# Mutational analysis of a minibinder against a CopG family transcriptional regulator

The site on this CopG family transcriptional regulator, from the Terrabacteria group, mixes nonpolar helical surface with charged and polar side chains and stretches of loop. A binder has to cover the nonpolar parts without stripping water from polar groups for which it supplies no partner.

Target sequence: MTLSTISVPVPEPLYRRLERVATLTRRSIADTLASAITVVLPSASDLPEPLANELAGMTWLSDAKLRAATRPTFAPQQQKRLSELNDAADERPLTESEQSERARLLAEYERSVLRRAQAFAVLTQRGHRTPKYVELAPVR

Starting design, a minibinder of 78 residues: MSEAEKIEKRIQFFSRIYKYYISFVPGSSSSEDLKTVILYIFYQAFLNSYSKKSFIKVLDKDNSSFAKEFKKFLKEQK

In silico complex, binder last:
Amino acid sequence: MTLSTISVPVPEPLYRRLERVATLTRRSIADTLASAITVVLPSASDLPEPLANELAGMTWLSDAKLRAATRPTFAPQQQKRLSELNDAADERPLTESEQSERARLLAEYERSVLRRAQAFAVLTQRGHRTPKYVELAPVR
Amino acid sequence: MSEAEKIEKRIQFFSRIYKYYISFVPGSSSSEDLKTVILYIFYQAFLNSYSKKSFIKVLDKDNSSFAKEFKKFLKEQK
Repeated sequence: MTLSTISVPVPEPLYRRLERVATLTRRSIADTLASAITVVLPSASDLPEPLANELAGMTWLSDAKLRAATRPTFAPQQQKRLSELNDAADERPLTESEQSERARLLAEYERSVLRRAQAFAVLTQRGHRTPKYVELAPVR
Repeated sequence: MSEAEKIEKRIQFFSRIYKYYISFVPGSSSSEDLKTVILYIFYQAFLNSYSKKSFIKVLDKDNSSFAKEFKKFLKEQK
């Protein structure tokens, strides 16, 4: 097995949480960090590096920051534009400009989706109540 | 790459992410609620990214456990 080493600054509260988990589970800080990353991001090579780092770091955020991250952040105007581009693509070839715009909007939307999913997962792992999905959906 | 192939790759990607999230929180009522919240969020993501017809067509062909759970979730949406 090949090991790589990186050095990154981490906020003190995050470091202290790593220490506590490592102590409680009788593992090294390095093993604890690797396990947290692996569990959250099983295929990190499939993600753009900034997004993968964001999601991994969310496992150490405060409860308040995680609750804020459960909210949708993709603007209705962006959603409308993406829908227009999707509809156009069904009827005609998109221009190069339209293809680039659609790709950017899709990537941004998927990023927002993964942040929401990650926030719910971490809050649930910490023992917080997970809402029923109907609490998130429009009235049916 | 065709729209169906794009959807296939995204389903495979979200399936891997889903499997890791559910392995995090085994066997509780909060675990079941987490599964449905994630499936709902992913469902909304697919509908806002691809046509419903295209997504359902690809999903119906997928025999993975993720696809089966997703189809079960969709049936319960009625």

All structures and effects on binding described here are computed predictions, not measurements.

In the starting design, binder helix 1 places F13 against target D46, L47 and L114, and Y21 against target A117, Q118 and A121. It also forms salt bridges to target D46, R102 and E110. Binder helix 2 runs along target Y109, V113 and F120, and helix 4 reaches target Y133 in a loop. Each mutant is made from the best design so far and compared with it.

1. T36K is predicted to be neutral. In binder helix 2, threonine only grazes target Y133, whereas the longer lysine rests against it. Binder S51 also gains a hydrogen bond to target D90. These additions bring no evident benefit, and the starting design is retained.

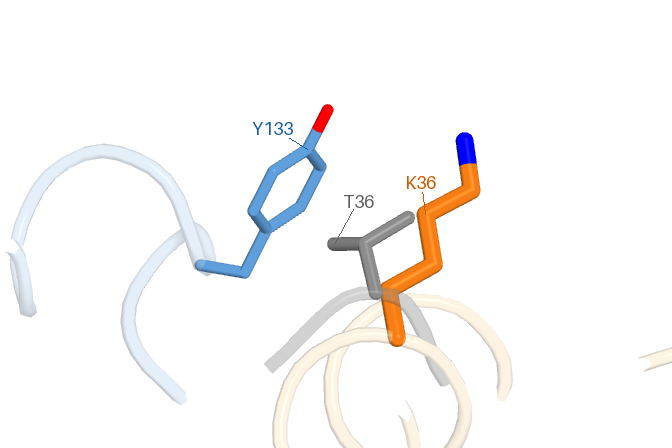
T36K beside target Y133, with the old side chain in gray, the new one in orange and target residues in blue. These views use one predicted model apiece and draw its polar contacts as dashes; a bond that most other predictions lack is treated as absent in the text.

2. Y21R/S30N leaves predicted affinity about the same. Arginine in helix 1 preserves tyrosine's hydrogen bond to target Q118 and its contact with A121, but not that with A117. Asparagine in helix 2 replaces serine's marginal contacts with hydrogen bonds to the backbone of target H128 and T130. Losses elsewhere, including the salt bridge from binder E3 to target R102, may offset this gain. Neither mutation is kept.

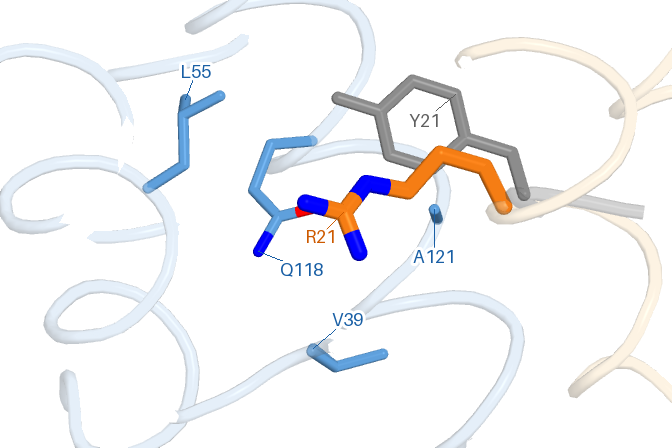
Y21R with target V39, L55, Q118 and A121, the old binder superimposed on the new pose.

3. S49V is predicted to be beneficial. Serine in helix 2 makes a backbone hydrogen bond to target N86, while valine lacks that bond and only brushes target R102 and L106. Binder K6 is no longer near the like charge of target R102, although binder E3 also loses its salt bridge to that arginine. A nonpolar side chain may suit the surroundings of target L106, but the contacts do not clearly explain the gain. This mutant becomes the best design so far.

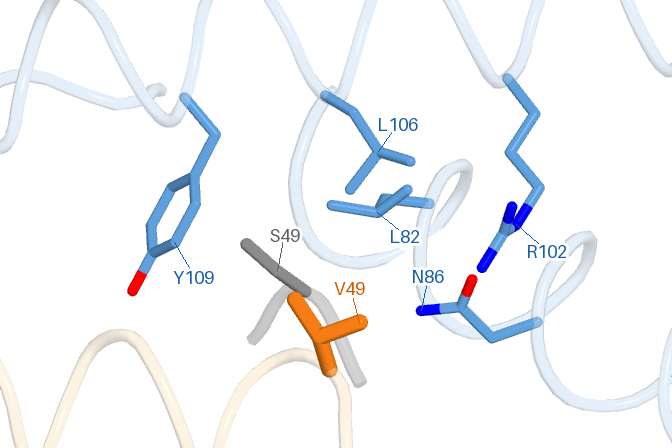
S49V among target L82, N86, R102, L106 and Y109.

4. With F42L, predicted affinity falls sharply. Phenylalanine in helix 2 sits against target V113, which the smaller leucine scarcely reaches, and binder V37 loses contact with target Y133. A new contact between binder I17 and target L114 does not compensate. Hydrophobicity alone appears insufficient here without the ring's reach and shape, and F42 is retained.

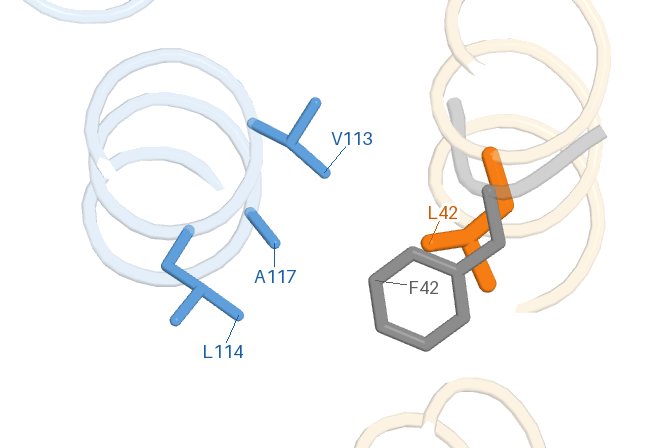
F42L facing target V113, L114 and A117.

5. Y21N/Q77L outperforms the best design so far in silico by a wide margin. The compact asparagine keeps contact with target A117 and hydrogen-bonds to Q118, giving up tyrosine's contact with target A121 and its bond to the L114 backbone. In helix 4, leucine lies against target Y133 as glutamine does, and adds a backbone hydrogen bond to it. Binder F13 gains contact with target L51 and L114, and binder F14 with L114, while binder R16 loses its salt bridge to target D46. A smaller residue at position 21 may let helix 1 settle differently, but neither mutation is tested alone. Both are carried forward with S49V.

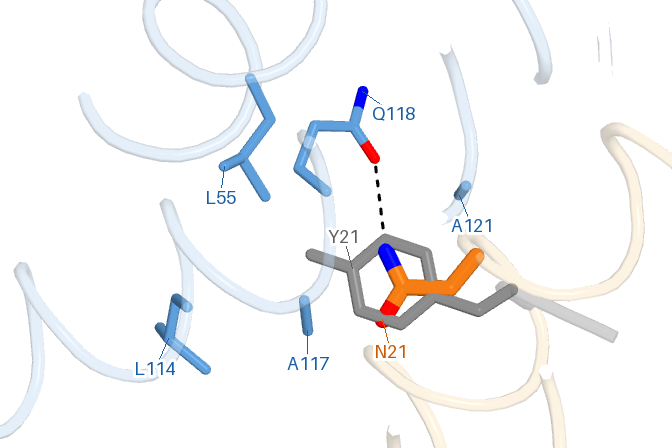
Y21N with target L55, L114, A117, Q118 and A121.

6. F14M is expected to reduce affinity. The phenylalanine in helix 1 leans on target L114, whereas methionine finds no stable partner, and binder Y20 loses contact with target A44 and L47. A flexible chain probably supports this part of the helix less well than a rigid ring. The mutation is discarded.

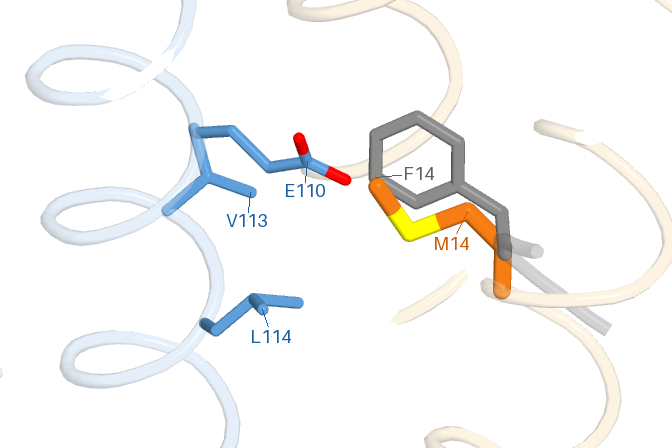
F14M near target E110, V113 and L114.

7. F13I is predicted to be deleterious. In helix 1, phenylalanine spans target L51, E110 and L114, while the shorter, β-branched isoleucine only skims target L47. Binder Y20 also leaves target A44, L47 and L55. Binder R16 regains its salt bridge to target D46, but this apparently cannot replace a ring that links two target helices, and F13 stays.

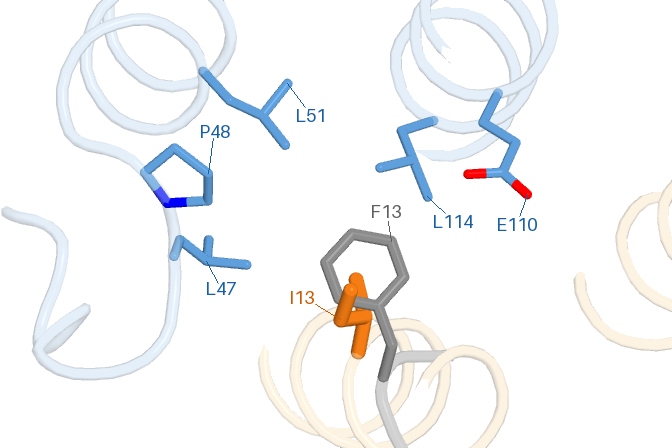
F13I among target L47, P48, L51, E110 and L114.

8. R16K/Y20E is predicted to be severely damaging. Both positions lie in helix 1. Lysine stays against target D46, forming a salt bridge in place of arginine's hydrogen bond to its backbone. Glutamate retains none of tyrosine's contacts with target P42, S43, A44, L47 and L55. Uncovering this largely nonpolar patch is a plausible cause, although this mutant alone cannot separate the two changes. Both are dropped.

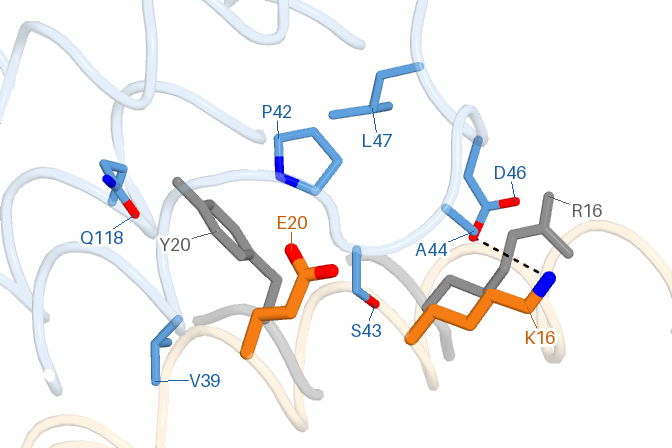
Y20E and R16K with target V39, P42, S43, A44, D46, L47 and Q118.

9. S30D has no appreciable effect on predicted affinity. At this helix 2 position, serine and aspartate alike make only glancing contact with target T124 and T130. The added charge probably remains in water at the rim of the interface. The best design so far is unchanged.

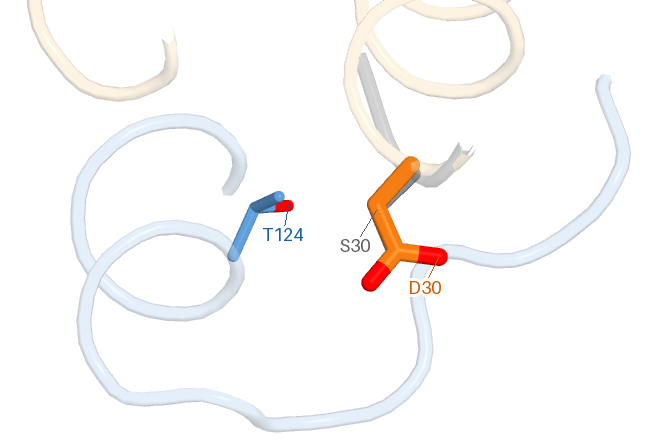
S30D near target T124.

10. F14Y is predicted to be tolerated, without gain. The helix 1 ring trades its contact with target L114 for one with target E110, to which it also hydrogen-bonds. Together with F14M, this suggests that the position favors an aromatic ring, with or without a hydroxyl. The mutation is not adopted.

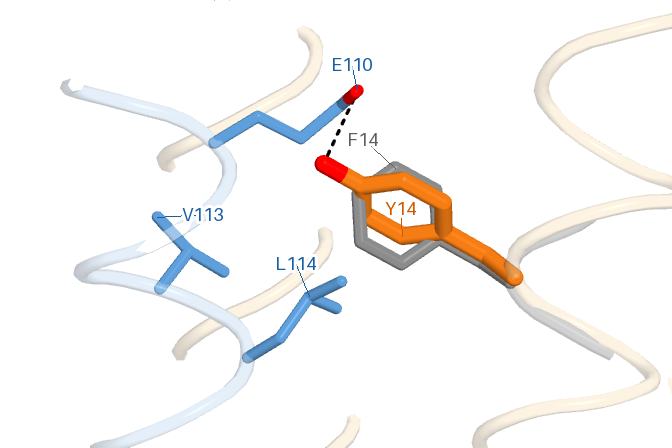
F14Y beside target E110, V113 and L114.

11. F13L/F24K underperforms in silico. Leucine at position 13 is only loosely associated with phenylalanine's partners, target L51, E110 and L114. Further along helix 1, lysine keeps F24's contacts with target A121, V122 and Q125 and hydrogen-bonds to Q118, but loses target P42 and T59. Binder N21 meanwhile loses its own bond to target Q118. Each mutation removes a ring that joins separate parts of the target, so either may contribute. Neither is kept.

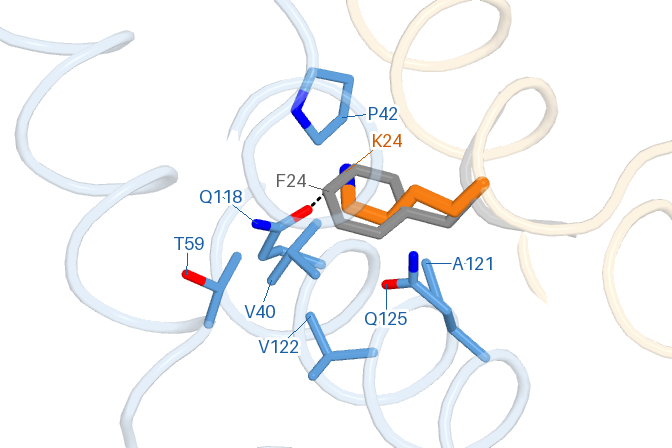
F24K among target V40, P42, T59, Q118, A121, V122 and Q125.

12. With Y20E alone, predicted affinity falls. Glutamate offers a hydrogen bond to target S43 in place of tyrosine's broad contact with target P42, S43, A44, L47 and L55. Binder F13 and F14 also lose target L51 and L114, respectively. A short, charged side chain appears poorly suited to this patch. The larger loss with R16K/Y20E suggests that R16K adds a penalty in that pairing. Y20 is retained.

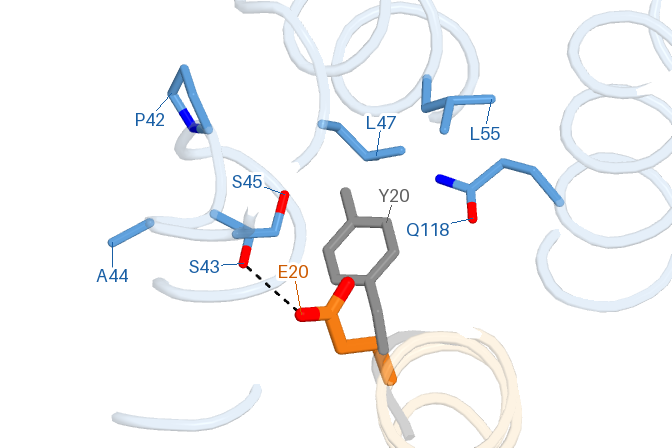
Y20E with target P42, S43, A44, S45, L47, L55 and Q118.

13. F14Y/Y40F performs about as well in silico as the best design so far. Binder Y14 again hydrogen-bonds to target E110, this time preserving the contact with target L114. In helix 2, either ring at position 40 lies against target Y133 and L136, so the hydroxyl there seems dispensable. The pair is not carried forward.

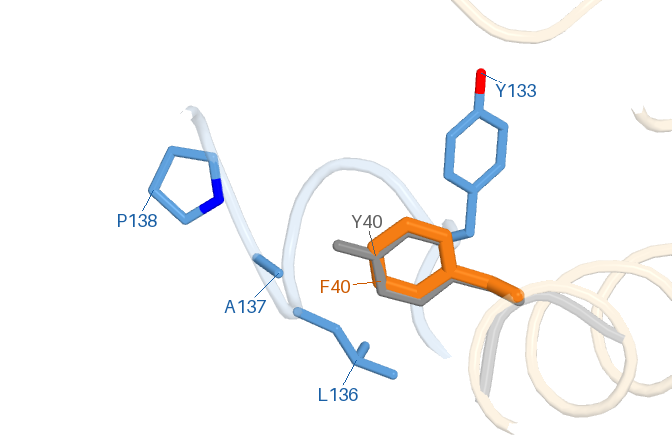
Y40F against target Y133, L136, A137 and P138.

14. S30D/A45G is expected to reduce affinity greatly. Position 30 remains at the fringe of target T124 and T130. Later in helix 2, alanine fits against target Y109 and V113, which glycine hardly contacts. Because S30D alone is neutral, A45G is the likely cause: it removes a methyl group from the interface and introduces a residue that tends to destabilize helices. Both mutations are discarded.

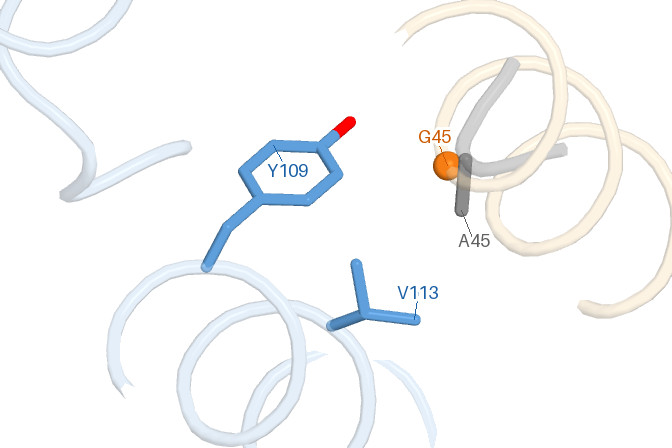
A45G facing target Y109 and V113.

15. For N21R/F24L, predicted affinity falls steeply. Arginine maintains the hydrogen bond to target Q118 but shifts from target A117 to A121. Leucine abandons phenylalanine's site among target P42, T59, Q118, A121, V122 and Q125, instead touching target V39 and making a backbone hydrogen bond to target S35. Loss of the ring and renewed bulk at position 21 may both disturb helix 1, and their shares are unresolved. Neither is adopted.

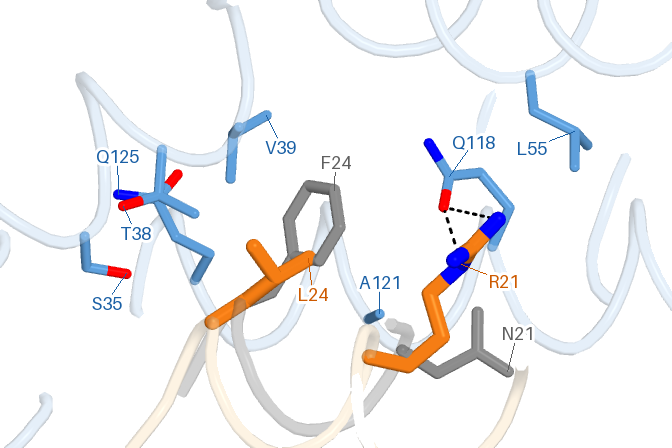
F24L and N21R with target S35, T38, V39, L55, Q118, A121 and Q125.

16. K6E/Y40F is predicted to be neutral. Neither lysine nor glutamate at position 6 in helix 1 engages the target consistently, which probably explains why the charge reversal matters little. Binder F40 again preserves tyrosine's contacts with target Y133 and L136. The mutations are not kept.

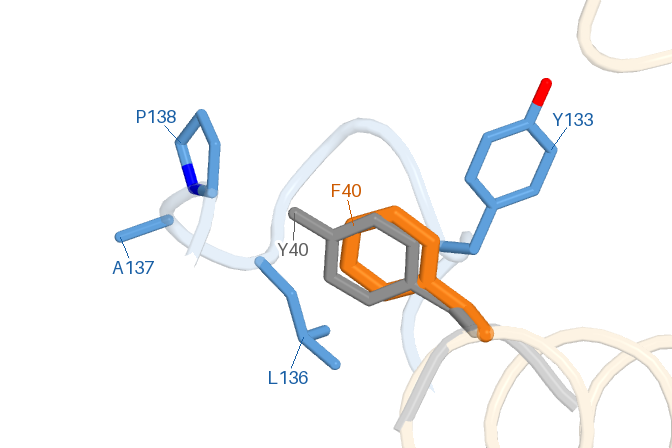
Y40F beside target Y133, L136, A137 and P138.

The best design overall is Y21N/S49V/Q77L. It far outperforms the starting design in silico, and its interface is predicted with confidence.

Final sequence: MSEAEKIEKRIQFFSRIYKYNISFVPGSSSSEDLKTVILYIFYQAFLNVYSKKSFIKVLDKDNSSFAKEFKKFLKELK

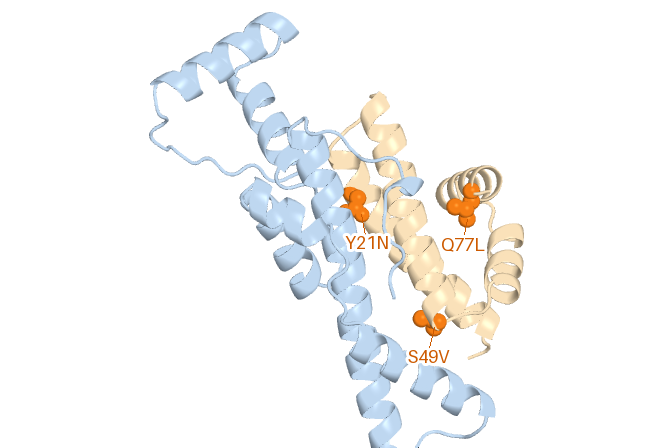
The final complex, with the target in pale blue, the binder in pale orange and side chains that differ from the start as orange spheres.

For this target, the predictions favor a binder whose helix 1 presents an aromatic face: F13 between target L51 and L114, phenylalanine or tyrosine at position 14 near target E110 and L114, Y20 over the patch around target P42 and L47, and F24 between target P42, T59 and V122. On helix 2, they favor the large ring of F42 and the small methyl group of A45, both against target V113. Either tyrosine or phenylalanine serves at binder position 40, against target Y133 and L136.

The predicted gains come from valine at binder position 49 and from the pairing of a compact hydrogen-bonding residue, N21, at target Q118 with a nonpolar one, L77, at target Y133. The charge changes tried at binder positions 6, 30 and 36 make little difference. The changes to avoid are replacing the key rings with aliphatic or charged side chains and placing glycine at position 45. In these mutants, new hydrogen bonds and salt bridges do not make up for lost nonpolar contact in predicted affinity.